Side-chain replacements in a minibinder directed at alanine acetyltransferase

The target was an alanine acetyltransferase from Alphaproteobacteria.

Target sequence: MIARQLTLEDCQAVADLETQLFDGRFDAADLRALLGKPAFYGAVLPAADKPTTIHAYCLAYITSMQADIIAIGTDKTKQGRGFGRIILQHLIDVTEQQNVAEITLEVAADNMPARRLYDSCGFHVSGVRKNYYYRGENRCDAVIMVRQCDSAFP

Starting binder sequence: RLREILRESDYPAMDVFLLPRGKRKGRTHYSARLVFYDEDNNPPALSPPLDLELTDDELREIKENGFLRVER

Predicted starting complex, target first:
């Protein structure tokens, strides 16, 4: 199972996972529009036996000096198998190949599985955005996490 | 407002993207992410999430096109 860049053919499958996991923050049209932009980077982890089935995905903005993770998700029926780590490591490798200095993200303060994943991949808490997320009538803090690029080869 | 941000940045252009913050009463709330471009159209930098007041027309354009391009 090998992670690869997200293509136009993947947008509906990723949008379906966004609906499953995050109540449809990005639909297929949103993703297709983003693919045309120089800073946008998406990746998917397809099933080895059925390439149209997507186990995990990530969405990011990558610039010359920094990257920002917009989303990472794993199919609910496939969680607990290390797929989130695989897709996150893929993004880390891409950013290191491009000599990006750091990767940042925002994650809900109570999303402990995601926070543990990021921490295990070298991300550290750098701040908090109080009441950043809306959850119906309620609000939730966002934690800001940062990973410094470890460029072993110039 | 967006033109003022670009003017102060010293870059010739930027794209404005939306970052979803969740839903309240069926309406999605957003913050903005700015990606700046140099004279060669390379993106050297991006902003943190910003709580910008965007017009309804600006929001519609970003939703329809994926971004809003601002140039000097």
């Amino acid at each position: 199972m090998i992670a690869r860049q997200l293509t136009l053919e993947d947008c509906q499958a990723v949008a379906d996972l966004e609906t499953q996991l995050f109540d449809g923050r990005f639909d297929a049209a949103d993703l297709r529009a983003l693919l045309g932009k120089p800073a946008f980077y998406g990746a998917v982890l397809p099933a080895a036996d059925k390439p149209t089935t997507i186990h995990a995905y990530c969405l990011a903005y990558i610039t010359s000096m920094q990257a920002d993770i917009i989303a990472i998700g794993t199919d609910k029926t496939k969680q607990g198998r290390g797929f989130g780590r695989i897709i996150l490591q893929h993004l880390i490798d891409v950013t290191e190949q491009q000599n990006v200095a750091e990767i940042t993200l925002e994650v809900a303060a109570d999303n402990m599985p995601a926070r543990r994943l990021y921490d295990s991949c070298g991300f550290h808490v750098s701040g908090v955005r109080k009441n950043y997320y809306y959850r119906g009538e309620n609000r939730c803090d966002a934690v800001i996490m940062v990973r410094q690029c470890d460029s072993a080869f110039p | 407002r967006l033109r003022e941000i670009l003017r102060e940045s010293d870059y010739p252009a930027m794209d404005v993207f939306l970052l979803p913050r969740g839903k309240r009463k069926g309406r999605t709330h957003y913050s903005a992410r700015l990606v700046f471009y140099d004279e060669d159209n390379n993106p050297p930098a991006l902003s943190p999430p910003l709580d910008l007041e965007l017009t309804d027309d600006e929001l519609r354009e970003i939703k329809e096109n994926g971004f809003l391009r601002v140039e000097r």

All structures and changes in binding described here were computational predictions, and none was confirmed by measurement.

1. K63R, in the binder's second helix, left predicted binding about the same as that of the incumbent (the best design so far, here the starting sequence). Lys63 had formed a salt bridge with target Asp30, whereas arginine only grazed that residue despite carrying the same charge. The salt bridge therefore seemed to contribute little, and lysine was retained.

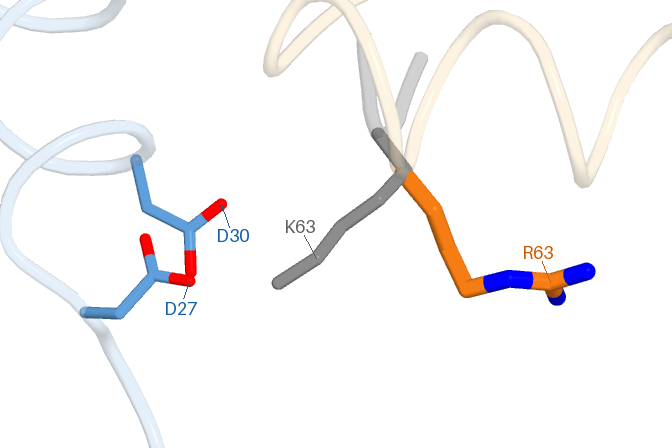
K63R is shown near target Asp27 and Asp30, with the old side chain in gray, the new one in orange and target residues in blue. Each close-up shows one of several predicted models, with close polar atoms joined by dashes; the description keeps to bonds found in a majority of the models.

2. R21F+Y37M, in the first and second strands, ranked lower than the incumbent. Binder Arg21 had donated a hydrogen bond to the backbone of target Tyr132, lain against Tyr132 and Tyr134, and paired its own backbone with that of Tyr134. Binder Tyr37 had rested on target Pro38. The new complex could not be modelled reliably, so its contacts were unknown. Phenylalanine has no side-chain donor and methionine lacks tyrosine's flat ring, so either could have been responsible. Neither was kept.

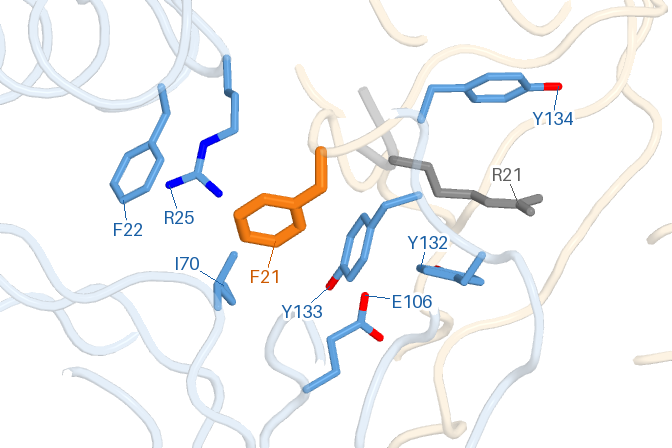
R21F is shown with nearby target residues, including Arg25, Glu106, Tyr132, Tyr133 and Tyr134.

3. With G22M+P49A, predicted binding was far weaker, and both replacements were discarded. Binder Gly22, in the first strand, had made only marginal contact with target Tyr134, while Pro49, in a loop, had nestled against target Glu106, Arg129 and Tyr132. No dependable binding arrangement emerged for this design. Alanine may have sacrificed the fit and rigidity of the proline ring, or methionine may have disturbed a backbone that needed glycine's freedom. The two effects could not be separated.

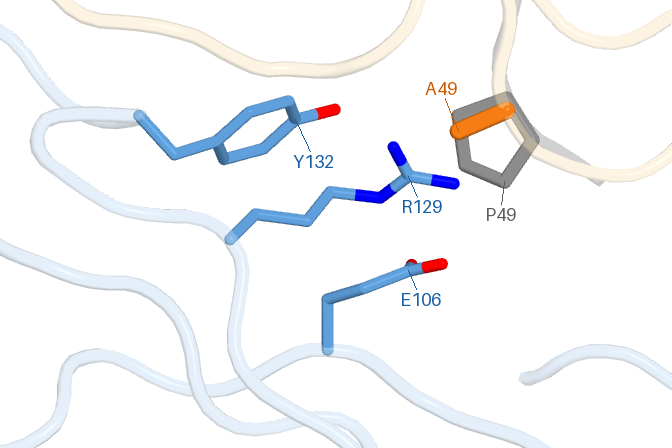
P49A is shown beside target Glu106, Arg129 and Tyr132.

4. R21W, alone in the first strand, was expected to reduce affinity and was not adopted. It removed a positive charge near target Arg139, but the binder could no longer be placed on the target with any certainty. As with phenylalanine, a rigid ring apparently could not stand in for arginine, whose flexible stem lay along target Tyr132 and Tyr134 while its polar end reached the Tyr132 backbone. That combination probably outweighed any repulsion from Arg139.

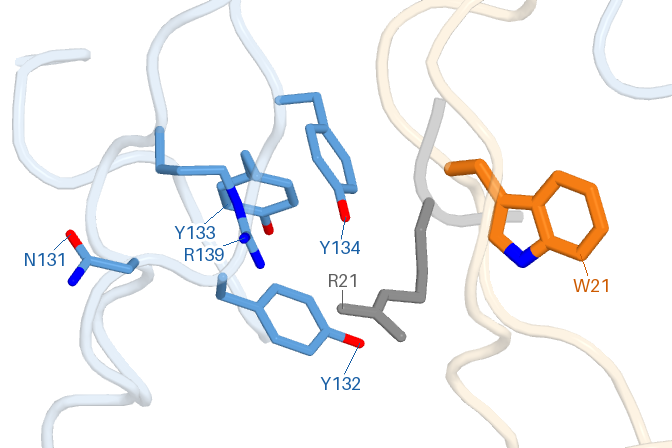
R21W is shown with target Asn131, Tyr132, Tyr133, Tyr134 and Arg139.

5. K25G+F67Y, both in loops, made no appreciable difference to predicted affinity. Binder Lys25 had only brushed target Glu137, and glycine made no persistent contact. Tyr67 leaned on target Lys37 just as Phe67 had. Losing a peripheral charge and adding a hydroxyl thus appeared to matter little, although opposing effects could not be excluded. The incumbent stood.

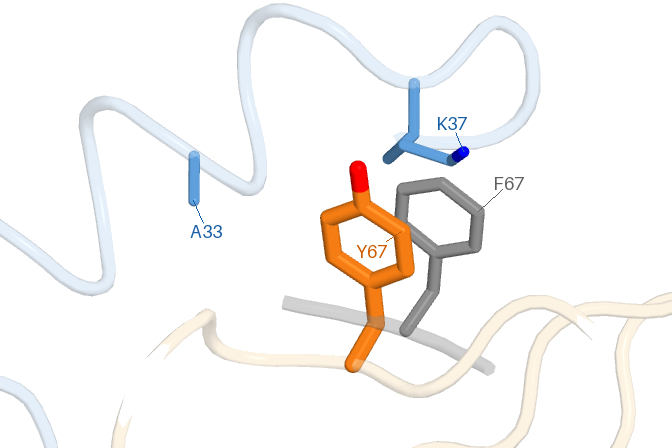
F67Y is shown next to target Ala33 and Lys37.

6. K23D, a charge reversal in the first strand, ranked about level with the incumbent and was not carried forward. The aspartate brought a negative charge close to the target's own Asp23, but the backbone hydrogen bond to target Gly136 survived. Elsewhere, binder Pro43 and Phe67 gained contact with target Thr63 and Ala33, respectively, while binder Phe17 and Arg24 lost contact with target Lys37 and Gly136. Position 23 seemed to act mainly through its backbone, which would explain the tolerance.

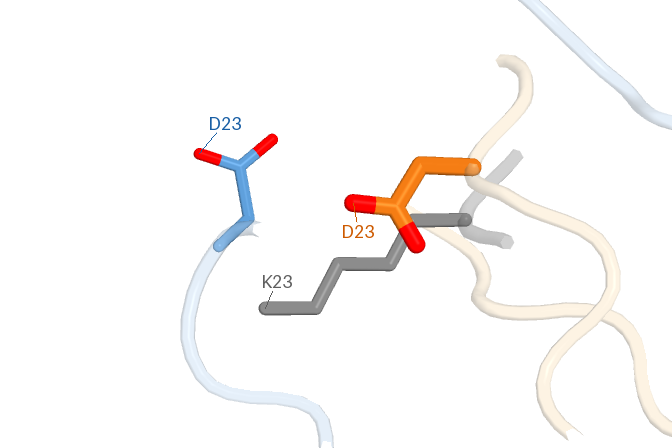
K23D is shown with the target's Asp23.

7. P44A, in the third strand, was expected to enhance affinity. Binder Pro44 had sat loosely beside target Thr63, Ser64 and Met65. With alanine, the backbone at this position formed hydrogen bonds to Thr63 and Ser64 and paired with the backbone of Met65. Proline has no amide hydrogen and restricts the shape of the chain, so its removal probably let the strand engage this target segment more fully. Binder Pro43 also settled against target Thr63, and binder Leu46 against target Tyr61. This design became the incumbent.

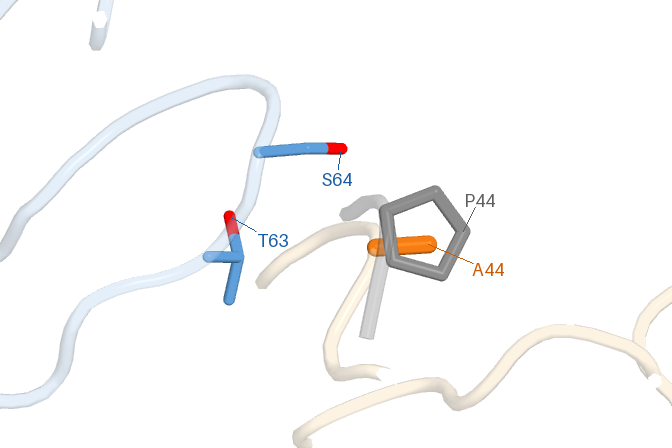
P44A is shown beside target Thr63 and Ser64.

8. After L46Q, also in the third strand, the modelled interface deteriorated. Binder Leu46 had covered a patch formed by target Tyr61, Thr63, Gln66, Ala67 and Asp68. Glutamine hydrogen-bonded to the backbones of Tyr61 and Gln66 but kept close packing only with Thr63 and Gln66. A polar amide must give up water to enter an interface, and in this sequence the new bonds may not have repaid that cost and the lost packing. Leucine stayed in the incumbent.

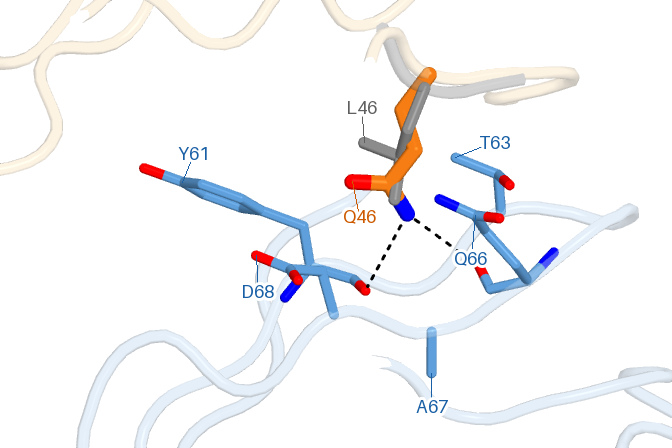
L46Q is shown against target Tyr61, Thr63, Gln66, Ala67 and Asp68.

9. A45N+K63F, in the third strand and second helix, gave weaker predicted binding and was set aside. Binder Ala45 had scarcely reached target Thr63 and Met65, whereas asparagine lay against Met65 and hydrogen-bonded to Gln66. Binder Lys63 was by now only in light contact with target Asp30, and phenylalanine found no lasting partner. Binder Leu19 gained packing with target Arg25 and Phe26. However, binder Lys23 lost both its backbone bond to target Gly136 and a salt bridge to target Asp23 present in the incumbent, binder Leu46 left target Tyr61, and binder Arg24 approached the like-charged target Arg139. These distant costs may have exceeded the local gains, but could not be assigned to either replacement.

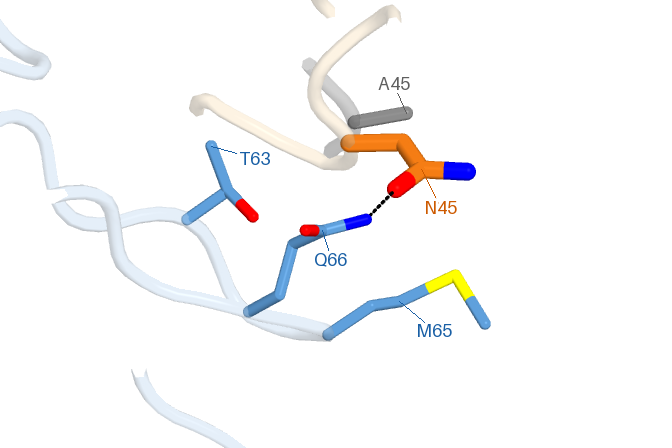
A45N is shown with target Thr63, Met65 and Gln66.

10. K23R+L46V, in the first and third strands, neither raised nor lowered predicted affinity appreciably. Binder Arg23 kept the backbone bond to target Gly136 but lost lysine's salt bridge with target Asp23. The shorter Val46 reached only Thr63 and Gln66 of the target patch that leucine had covered. Binder Arg24 gained a salt bridge with target Glu137, while binder Ser31, Arg33 and Val35 lost packing with target Tyr132, Asp68 and Ala39, respectively. The contacts did not readily explain why these losses cost so little. The incumbent was unchanged.

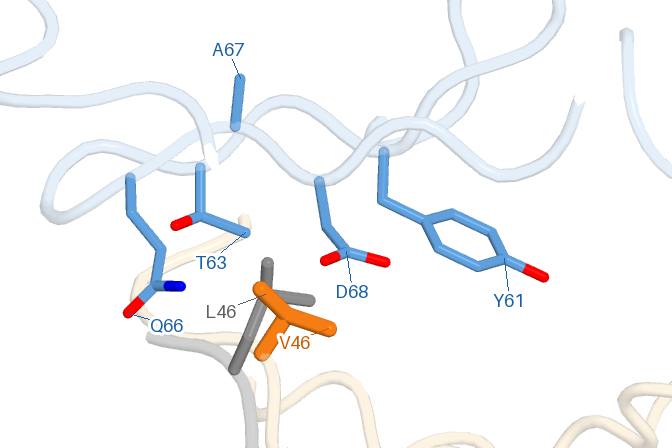
L46V is shown against target Tyr61, Thr63, Gln66, Ala67 and Asp68.

11. R69P, in the fourth strand, was expected to hurt binding and was rejected. Binder Arg69 had placed a positive charge near target Lys37, and proline had no sustained contact with the target. That relief of repulsion, like a salt bridge gained between binder Arg24 and target Glu137, should have been favorable, so the contacts did not account for the result. Proline may instead have disrupted the binder's own strand.

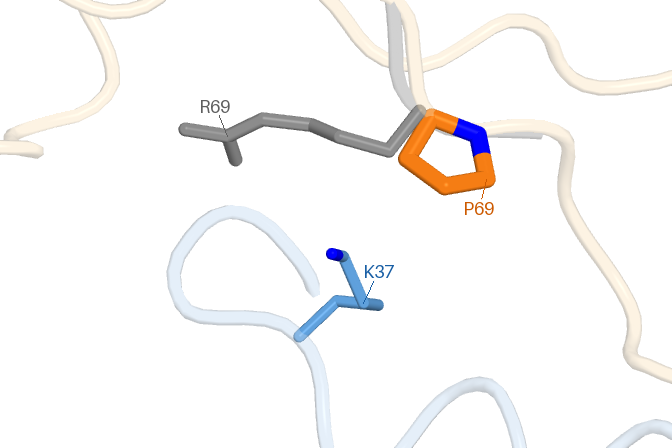
R69P is shown near target Lys37.

12. F67A, in the loop after the second helix, made predicted binding stronger. The binder's new alanine still contacted target Lys37, as phenylalanine had, and the backbone of binder Asn65 gained a hydrogen bond to the same lysine. Binder Leu46 lost its contact with target Tyr61. The ring was apparently dispensable, and removing its bulk may have let Lys37 approach the binder's backbone, an opportunity that the equally bulky tyrosine would not have offered. The new incumbent carried P44A+F67A.

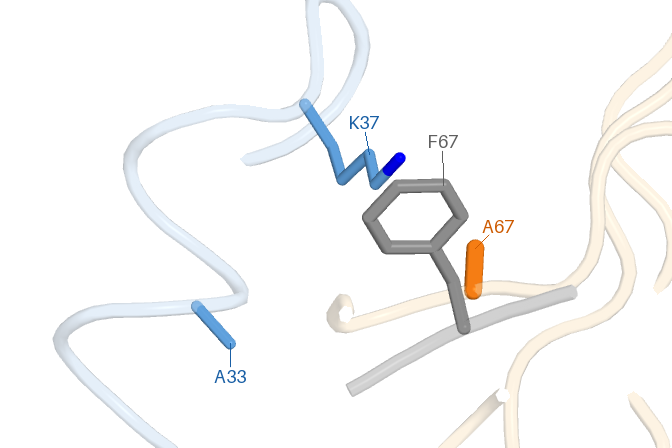
F67A is shown next to target Ala33 and Lys37.

13. For A45S, in the third strand, the ranking was essentially unchanged. Serine, like alanine, only skimmed target Thr63 and Met65, and its hydroxyl gained no hydrogen bond to the target. Either small side chain seemed acceptable at this lightly engaged position, and alanine remained.

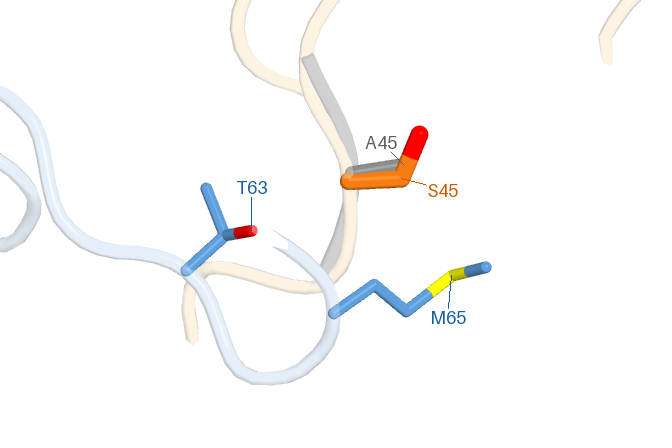
A45S is shown beside target Thr63 and Met65.

14. H29V+L46Q, in the second and third strands, left the modelled interface about as good as the incumbent's. Binder Val29 rested on target Tyr134 as histidine had, suggesting that this contact did not require a ring. Binder Gln46 again bonded to the backbones of target Tyr61 and Gln66, retaining leucine's packing with Thr63 but not with Gln66, Ala67 or Asp68. The penalty seen in design 8 was absent, perhaps because leucine had already lost its Tyr61 contact, or because valine compensated. The pair was not adopted.

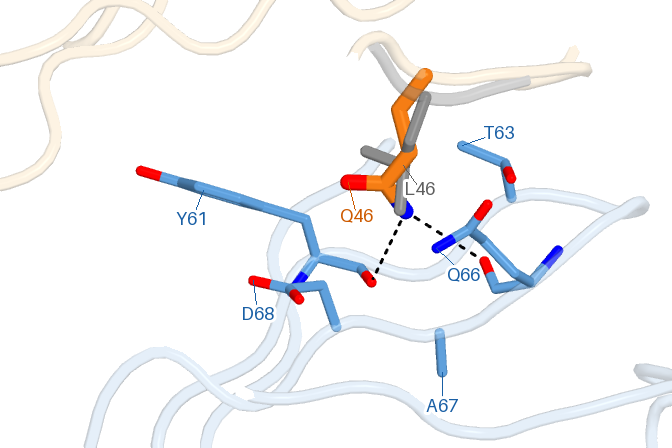
L46Q is shown with target Tyr61, Thr63, Gln66, Ala67 and Asp68.

15. G22R+H29L, in the first and second strands, ranked lower and was dropped. Binder Arg22 made only glancing contacts with target Asp23, Tyr132 and Tyr134, and Leu29 lost histidine's hold on Tyr134. Binder Arg21 also lost its backbone pairing and packing with Tyr134, and binder Lys23 its salt bridge with target Asp23. Gains elsewhere included a salt bridge from binder Asp15 to target Lys37, packing of binder Phe17 on target Ala39, and a backbone hydrogen bond from binder Leu18 to target Tyr61. Loosening around Tyr134 was the likely cost. Both designs that replaced Gly22 fared poorly, but neither tested that change alone.

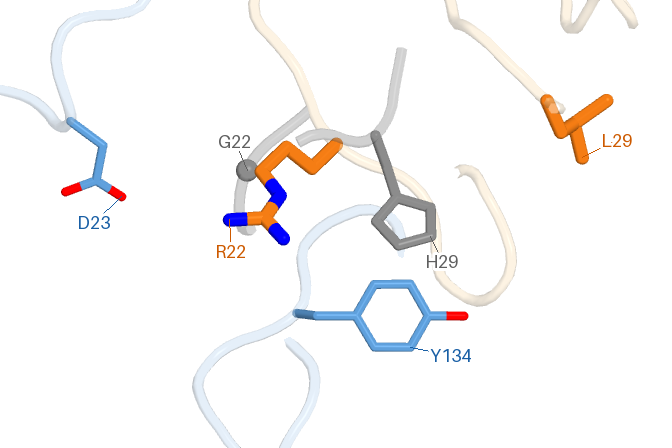
G22R+H29L is shown near target Asp23 and Tyr134.

16. With R33K+L46Q, in the second and third strands, the modelled interface improved. Binder Lys33 preserved arginine's packing with target Tyr61 and Asp68 and its salt bridge with Asp68, but not the bridge to Glu106. Binder Gln46 traded leucine's contacts with target Ala67 and Asp68 for hydrogen bonds to the backbones of Tyr61 and Gln66, while still packing with Thr63 and Gln66. Binder Leu19 gained contact with target Ile70. Positions 33 and 46 addressed the same target patch, so the slimmer lysine may have accommodated glutamine better. R33K was never tested alone, however, and the gain could be credited only to the pair. Both replacements were kept.

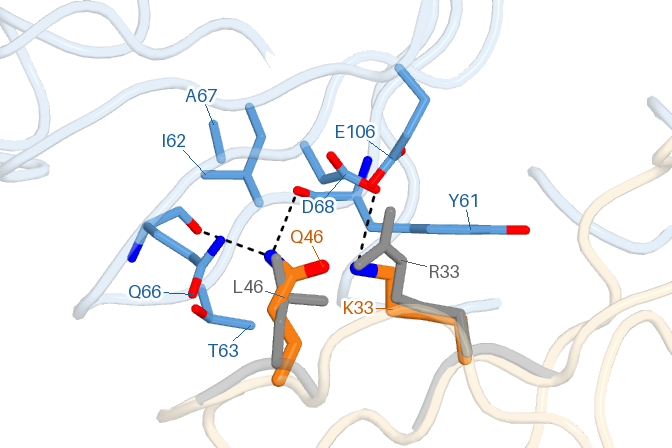
R33K+L46Q is shown with target residues including Tyr61, Thr63, Gln66, Asp68 and Glu106.

Design 16, carrying R33K+P44A+L46Q+F67A, was the best overall. It ranked far higher than the starting binder, and its interface was predicted with confidence.

Final binder sequence: RLREILRESDYPAMDVFLLPRGKRKGRTHYSAKLVFYDEDNNPAAQSPPLDLELTDDELREIKENGALRVER

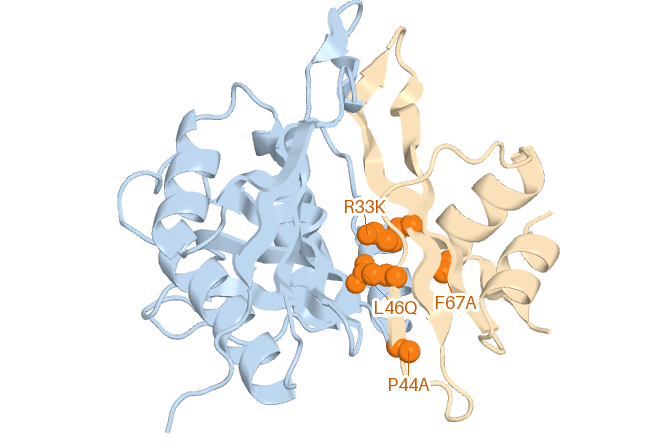
The whole final complex is shown with the target in pale blue, the binder in pale orange and the side chains that differ from the start as orange spheres.

Taken together, the predictions favored a binder that combined backbone hydrogen bonds with close packing around the target's tyrosines. At target Tyr132 to Gly136, they favored arginine at binder position 21 and an intact backbone bond at position 23, whose side chain could vary. Binder Arg24, His29, Ser31 and Pro49 supported this region, with valine apparently acceptable at 29. Along target Tyr61 to Asp68, they favored alanine with a free backbone amide at binder position 44, a small residue at 45, and lysine at 33 together with glutamine at 46. Near target Lys37, alanine was preferred to an aromatic ring at binder position 67. Binder Phe17, Leu19, Pro20, Val35, Tyr37 and Pro43 supplied further packing, though none was tested alone. The predictions argued against aromatic residues at binder position 21, proline at 44 or 69, and glutamine at 46 as an isolated change. Less certainly, since they were altered only in pairs, Gly22 and Pro49 appeared best left in place.